Biochemist: The target is a bacterial helical backbone metal receptor: KENLITPNPKLRACYLIWKDPYMTVGADTFIHDMLSHCGFENVFGNQLRYPVITVDDIRKANPSHLFLSSEPYPFSEKHIEALQKEFPITNIQFV

The starting nanobody, numbered sequentially along its chain, is: QVQLVESGGGLVQPGRSLRLSCAASGYDFDDYLAAWYRQAPGKQRELVASIPDPTKTNYADSVKGRFTISRDNGKNTVYLQMNSLKPEDTAVYYCNVDLGKYWGQGTQVTVSS

A model of the two together, with the target as the first chain:
């Protein structure tokens, strides 16, 4: 049995909204819906509200993209630099 | 239908206090992130305070030590206590829930002698 060529897989994303601790977005949030609309799979979409997560949780979820919000937490370039050291091949950007 | 209704704005003298309320209906706010924004004439809307859960808060530098955000999930209401008001705090204050999803219509705060 052979499968037909499948479409390109969705890019897998984690969206951070808070630091100390890190918080992300779950399935019942507006940002989750926006990620889906833009063609991303939310790697924490099996959770609700704004889960607290660690760097280890992000590593296990293994997103290809890590989005940092400007609000409510004011992520900056230093935060990208720190996270890029933890996730060298991940696409990390402000949104 | 979801509605956010801000109240508690008004005209006050510098140094005085106001307490804003944001009451929600048609939506369970339990553990959703709530925030207060403000927009002064000719300026962009700016984040004033946010509360992702009852134990975590963040404030704009310009209001730290003067403003306090809080929430009462039992009343489905978010508050902004504004002390030591200054003329630069003059703005329309907006309540937001779920990071941009639901917005109130705003309440005017004017700080002037």

Structural biologist: All structures and binding changes here are computed predictions, not observations.

Biochemist: What happens with methionine in place of the binder's Asp53 and tryptophan in place of Leu99?

Structural biologist: A large predicted loss, with no reliable pose. Asp53 in CDR2 only grazes the target's Met23, but Leu99 in CDR3 nestles against target Ile17, Ile31 and Pro72. Tryptophan may be too bulky there, though neither substitution is tested alone.

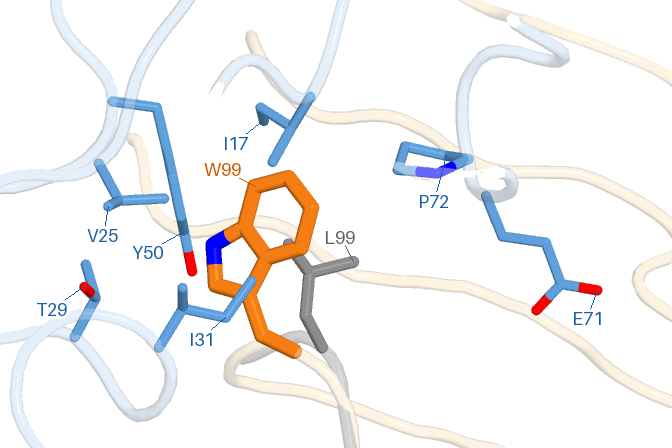
Tryptophan in place of Leu99, overlaid on the earlier pose near target Ile17, Ile31 and Pro72, with the old side chain gray, the new orange and the target blue. Each close-up shows one of several predicted models, with close polar atoms joined by dashes; the text goes by what most predictions agree on, which may be fewer bonds.

Biochemist: And glutamate in place of Tyr32, with methionine in place of Pro52?

Structural biologist: The variant ranks far worse, and the model cannot place it confidently. Tyr32 in CDR1 hydrogen-bonds to the target's Asp28 and Arg49 and lies against its Tyr50, while Pro52 in CDR2 meets target Trp18 and Met23. Glutamate removes the ring and may repel that aspartate.

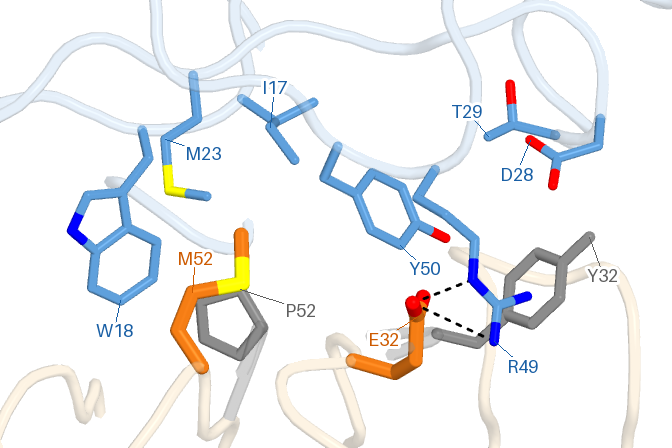
Glutamate in place of Tyr32 and methionine in place of Pro52, near target Trp18, Met23, Asp28 and Arg49.

Biochemist: What about phenylalanine in place of Tyr32 and glutamine in place of Asn58?

Structural biologist: Binding is much less likely, by the model, and the pose is uncertain. Phenylalanine lacks tyrosine's hydrogen-bonding hydroxyl. Asn58 in CDR2 touches the target's Trp18 and bonds to the backbone of its Pro72, which a longer amide might miss.

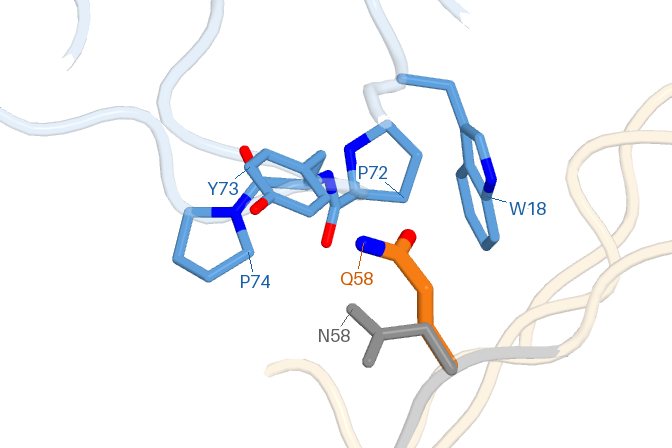
Glutamine in place of Asn58, overlaid on the earlier pose beside target Trp18 and Pro72.

Biochemist: In CDR1, glycine in place of the binder's Asp28 and isoleucine in place of Leu33?

Structural biologist: That is predicted to be very harmful, leaving no dependable pose. The binder's Asp28 has no steady target contact, while Leu33 rests on target Tyr50. Glycine could loosen the loop, or isoleucine's branching could spoil the fit.

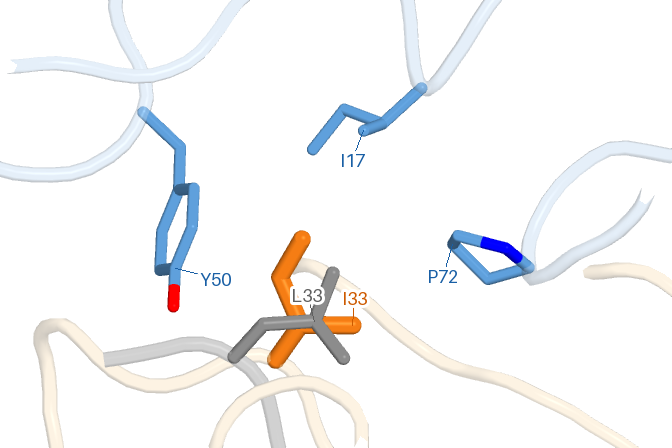
Isoleucine in place of Leu33, near target Tyr50 and Pro72.

Biochemist: Tyrosine in place of Asp31, and serine in place of Lys101?

Structural biologist: They rank far worse, without a credible pose. Asp31 in CDR1 lies against the target's Arg49, and Lys101 in CDR3 against its Phe30. Losing a complementary charge or a long packing chain could each matter.

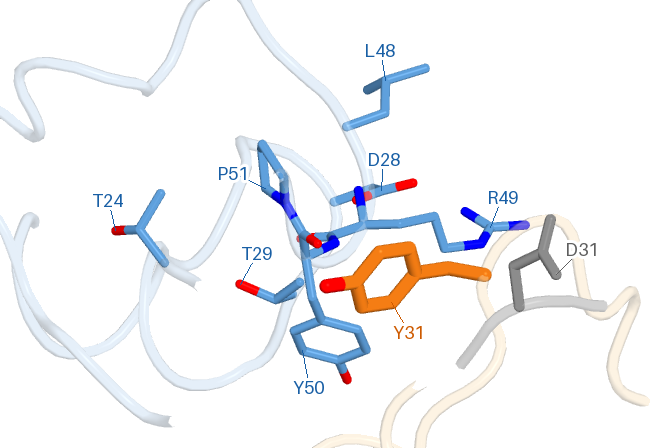
Tyrosine in place of Asp31, overlaid on the earlier pose beside target Arg49.

Biochemist: How about histidine in place of Lys56 and lysine in place of Asn58?

Structural biologist: A predicted gain, and this becomes the current lead. His56 in CDR2 keeps the contacts with target Trp18, Pro21 and Met23. Lys58 gives up the backbone hydrogen bond but stays on target Trp18 and reaches Tyr73 and Pro74. Its long chain may suit those rings, although the pair shares the credit.

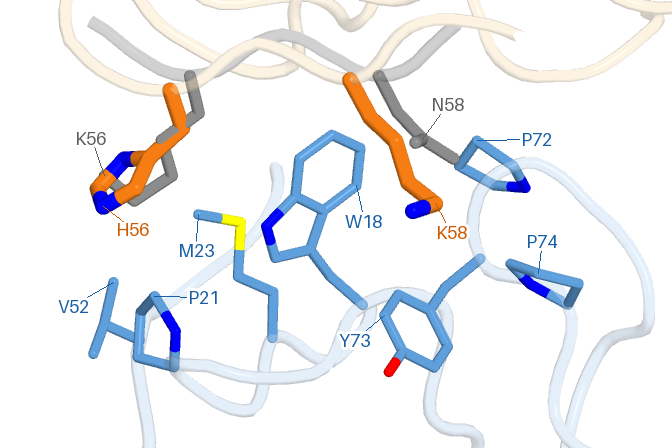
Histidine in place of Lys56 and lysine in place of Asn58, near target Trp18, Met23, Tyr73 and Pro74.

Biochemist: Then isoleucine in place of Pro52, with arginine in place of Lys101?

Structural biologist: The variant is more likely to bind, by the model, and both substitutions carry forward. Ile52 adds target Tyr50 to the Trp18 and Met23 contacts. Arg101 stays on the target's Phe30, while its guanidinium gains a salt bridge to Asp33 and a hydrogen bond to the Thr29 backbone. These additions plausibly outweigh Lys58 leaving target Pro74.

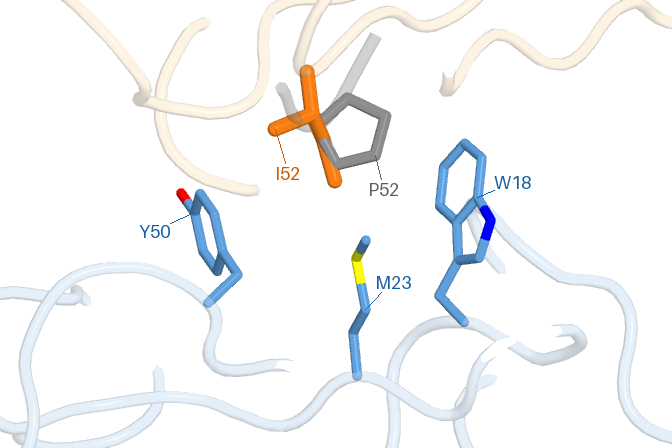
Isoleucine in place of Pro52, among target Trp18, Met23 and Tyr50.

Biochemist: Phenylalanine in place of Leu33, and arginine in place of Leu99?

Structural biologist: The predicted loss is large. Phe33 keeps target Tyr50 and Pro72 but loses Trp18. Arg99 abandons the target's Ile17, Ile31 and Pro72 to hydrogen-bond with Tyr15, Ser69 and the Glu71 backbone. Polar bonds seem a poor trade for that hydrophobic packing.

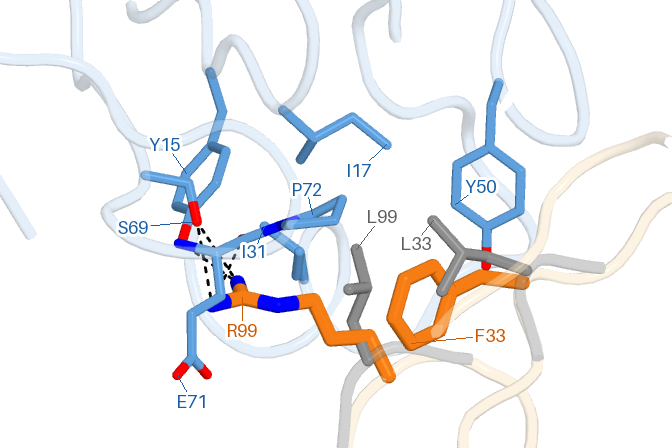
Phenylalanine in place of Leu33 and arginine in place of Leu99, near target Tyr15, Tyr50, Ser69 and Glu71.

Biochemist: What of aspartate in place of Tyr32 and valine in place of Leu99?

Structural biologist: It ranks far below the current lead, with no trustworthy pose. Aspartate removes the ring lying on the target's Arg49 and Tyr50, and valine may be too short for its hydrophobic patch.

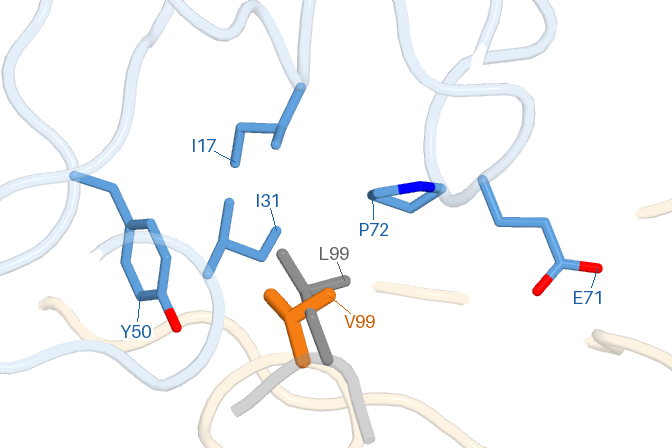
Valine in place of Leu99, near target Ile17, Ile31 and Pro72.

Biochemist: Valine in place of Ile52, plus tyrosine in place of Arg101?

Structural biologist: Together they are predicted to be very harmful. The smaller Val52 no longer reaches target Tyr50. Tyr101 still touches the target's Phe30 but loses the salt bridge and backbone hydrogen bond, so both of the recent additions disappear.

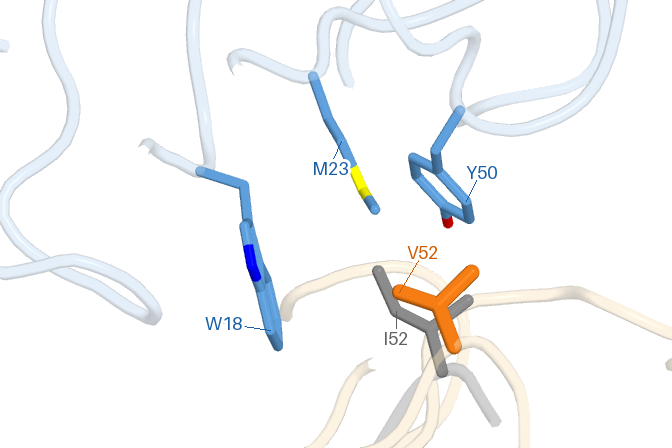
Valine in place of Ile52, beside target Trp18, Met23 and Tyr50.

Biochemist: And isoleucine in place of Thr57, with phenylalanine in place of Leu99?

Structural biologist: This ranks better and becomes the current lead. Phe99 keeps target Ile17, Ile31 and Pro72 and adds Tyr50, suggesting that its ring fills the patch more fully. Position 57 in CDR2 only brushes target Trp18 either way, so contacts cannot explain its share. The binder's Ser50 and Lys58 gain target Pro72, while Ile52 loses Trp18 and Met23.

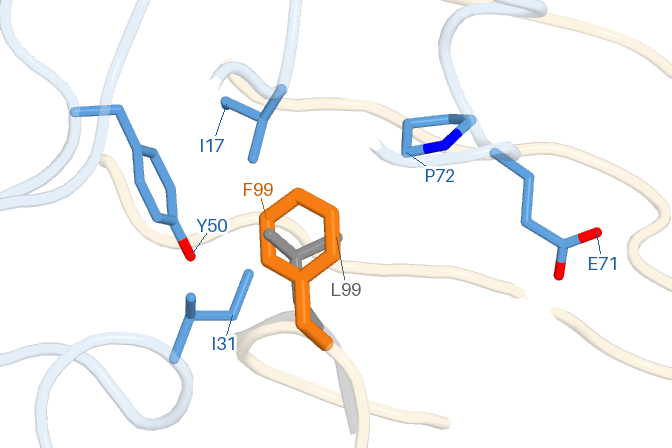
Phenylalanine in place of Leu99, among target Ile17, Ile31, Tyr50 and Pro72.

Biochemist: Suppose leucine goes in place of both Phe99 and Arg101?

Structural biologist: Binding becomes far less likely, by the model. Leu99 loses target Tyr50. Leu101 keeps the target's Phe30 but cannot form the salt bridge to Asp33 or the backbone hydrogen bond, which in the current lead goes to target Asp28.

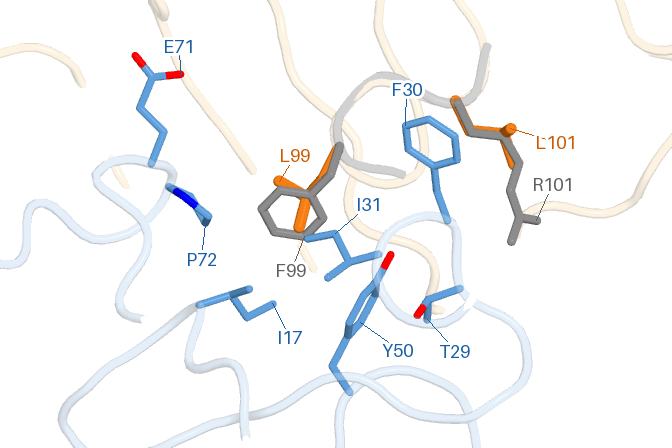
Leucine in place of Phe99 and Arg101, near target Ile17, Phe30, Ile31 and Tyr50.

Biochemist: Isoleucine in place of Leu33, and tyrosine in place of Asp98?

Structural biologist: A large predicted loss, and no pose is convincing. Asp98 in CDR3 hydrogen-bonds to the target's Tyr50 and Phe30 backbone, an arrangement a bulky ring probably cannot copy. Ile33 also appeared in an earlier losing variant, so it remains a suspect.

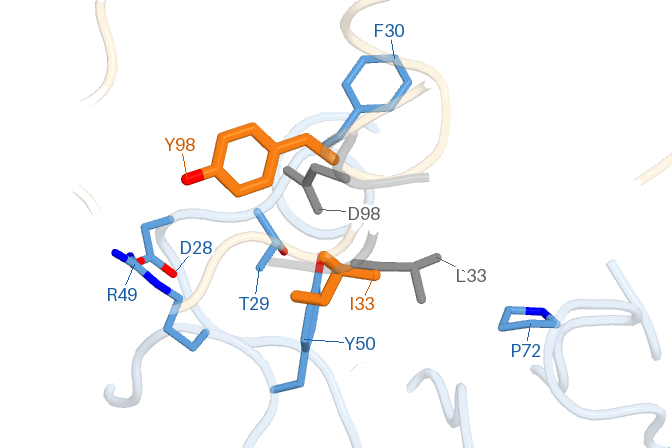
Tyrosine in place of Asp98 and isoleucine in place of Leu33, overlaid on the earlier pose near target Thr29, Phe30 and Tyr50.

Biochemist: Arginine in place of Tyr32, with leucine in place of Phe99?

Structural biologist: The variant ranks far worse and cannot be placed reliably. Earlier leads hold their pose with Leu99, so I suspect Arg32, which removes the ring and puts positive charge near the target's Arg49.

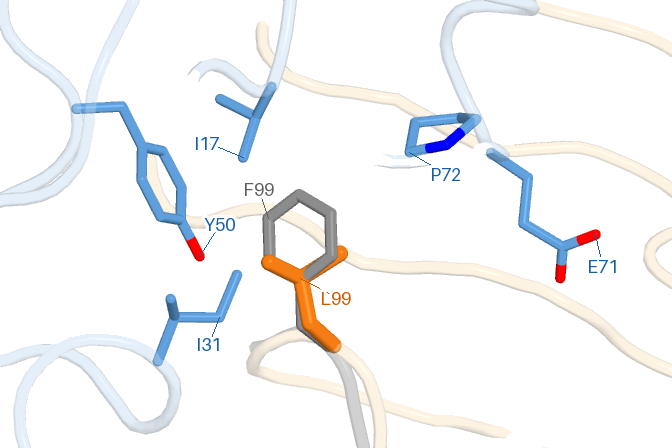
Leucine in place of Phe99, overlaid on the earlier pose near target Ile17, Ile31, Tyr50 and Pro72.

Biochemist: How do leucine in place of Ile52 and tryptophan in place of Ile57 fare?

Structural biologist: They are predicted to do considerable harm. Leu52 keeps target Tyr50 and adds Met23, while Trp57 merely skims target Trp18 and Pro72. The contacts don't explain this result.

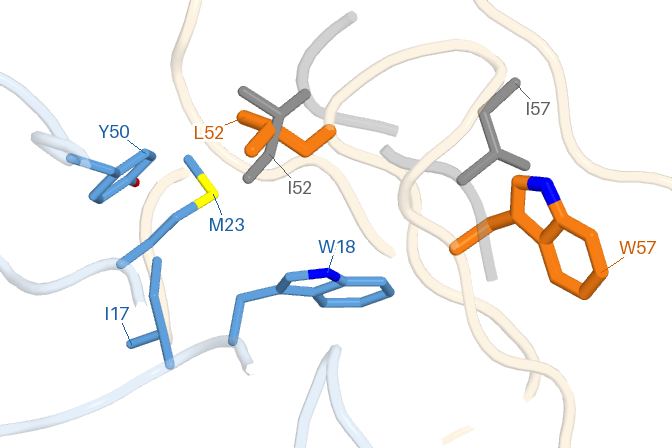
Leucine in place of Ile52 and tryptophan in place of Ile57, near target Trp18, Met23 and Tyr50.

Biochemist: Asparagine in place of Asp31, and isoleucine in place of Phe99?

Structural biologist: That ranks worse. Asn31 still touches target Arg49, and Ile99 keeps phenylalanine's partners. However, the binder's Ser50 and Lys58 lose target Pro72, and Arg101 loses its backbone hydrogen bond. The missing charge or the smaller side chain may be responsible.

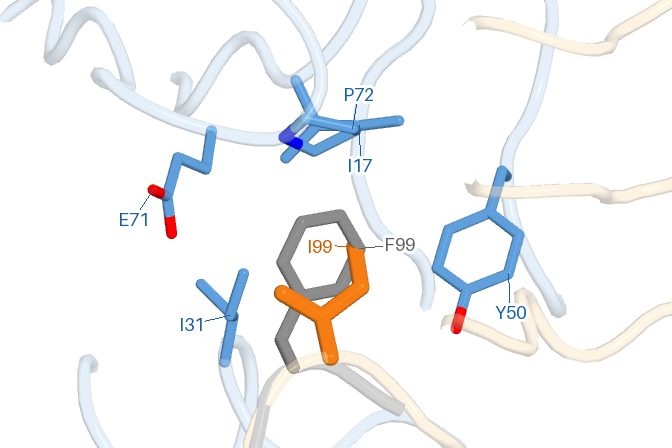
Isoleucine in place of Phe99, among target Ile17, Ile31, Tyr50 and Pro72.

Biochemist: What about aspartate in place of Lys58 and threonine in place of Arg101?

Structural biologist: The predicted loss is severe, and the binder sits differently. Asp58 leaves the target's Trp18, Pro72 and Tyr73 and lands near its Asp20, where like charges should repel. Thr101 makes no lasting target contact.

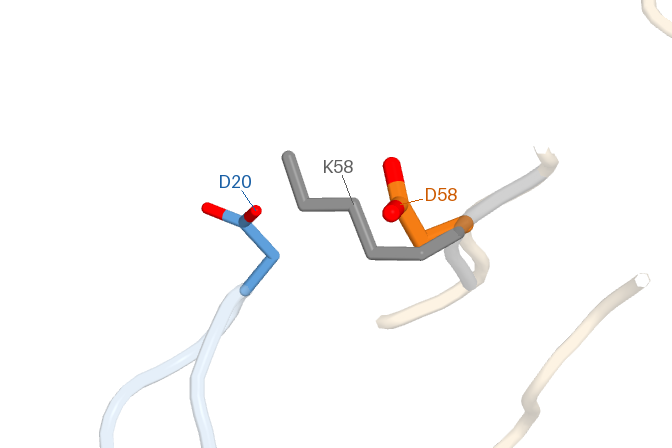
Aspartate in place of Lys58 near target Asp20, with the old binder overlaid on the new pose.

Biochemist: Aspartate in place of Tyr32, this time with lysine in place of Arg101?

Structural biologist: It is much less likely to bind, by the model. Asp32 forms a salt bridge with target Arg49 but loses tyrosine's broad packing and its hydrogen bonds to target Asp28. Lys101 retains only target Phe30, so charge alone apparently does not reproduce arginine's interactions.

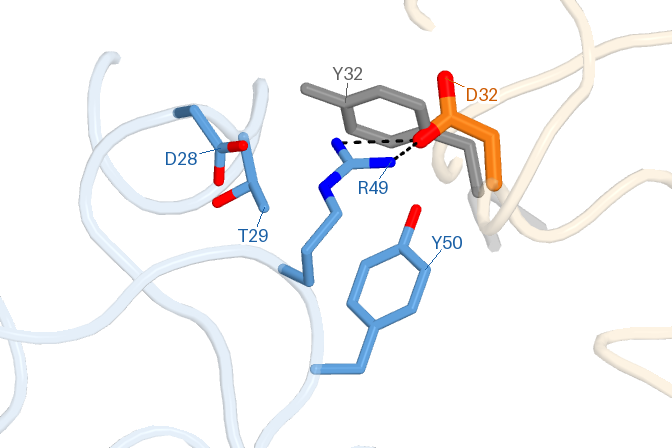
Aspartate in place of Tyr32, near target Asp28, Thr29, Arg49 and Tyr50.

Biochemist: And phenylalanine in place of His56, with alanine in place of Arg101?

Structural biologist: A predicted loss. Phe56 keeps target Trp18 and Met23 and adds Pro21, but Ala101 touches only target Phe30, and Tyr32 loses some contacts. The drop is milder than with other replacements of Arg101, so Phe56 may partly compensate.

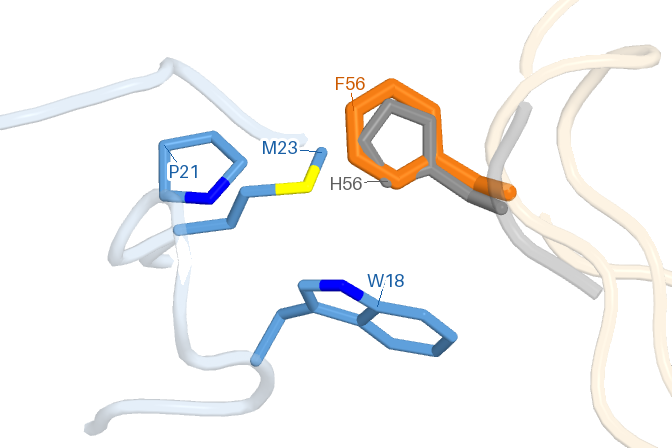
Phenylalanine in place of His56, beside target Trp18, Pro21 and Met23.

Biochemist: Which design is best overall?

Structural biologist: The current lead, carrying Ile52, His56, Ile57, Lys58, Phe99 and Arg101. It ranks far better than the start, with a confidently predicted interface: QVQLVESGGGLVQPGRSLRLSCAASGYDFDDYLAAWYRQAPGKQRELVASIIDPTHIKYADSVKGRFTISRDNGKNTVYLQMNSLKPEDTAVYYCNVDFGRYWGQGTQVTVSS

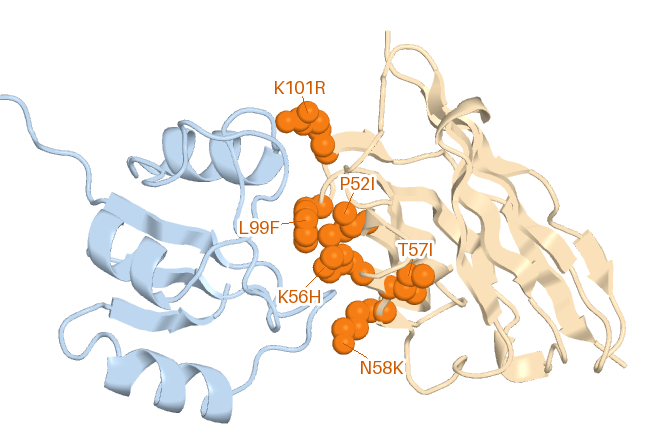
The final complex, with the target pale blue, the binder pale orange and side chains that differ from the start as orange spheres.

Biochemist: So what does this target want from a binder?

Structural biologist: The predictions favor phenylalanine at binder position 99, against the target's Ile17, Ile31, Tyr50 and Pro72. They favor keeping Tyr32, with its ring and hydroxyl, at target Asp28 and Arg49, with Asp31 alongside, and Leu33, Ile52 and the hydrogen-bonding Asp98 around target Tyr50. Arginine at 101 suits target Phe30 and Asp33, while histidine at 56 and a long lysine at 58 cover target Trp18. The framework's Tyr37 and Leu47 meet target Glu71.

They argue against replacing Tyr32 or Arg101, against charged, small or oversized side chains at 99, and against an acid at 58. Because the substitutions come in pairs, each preference remains an inference.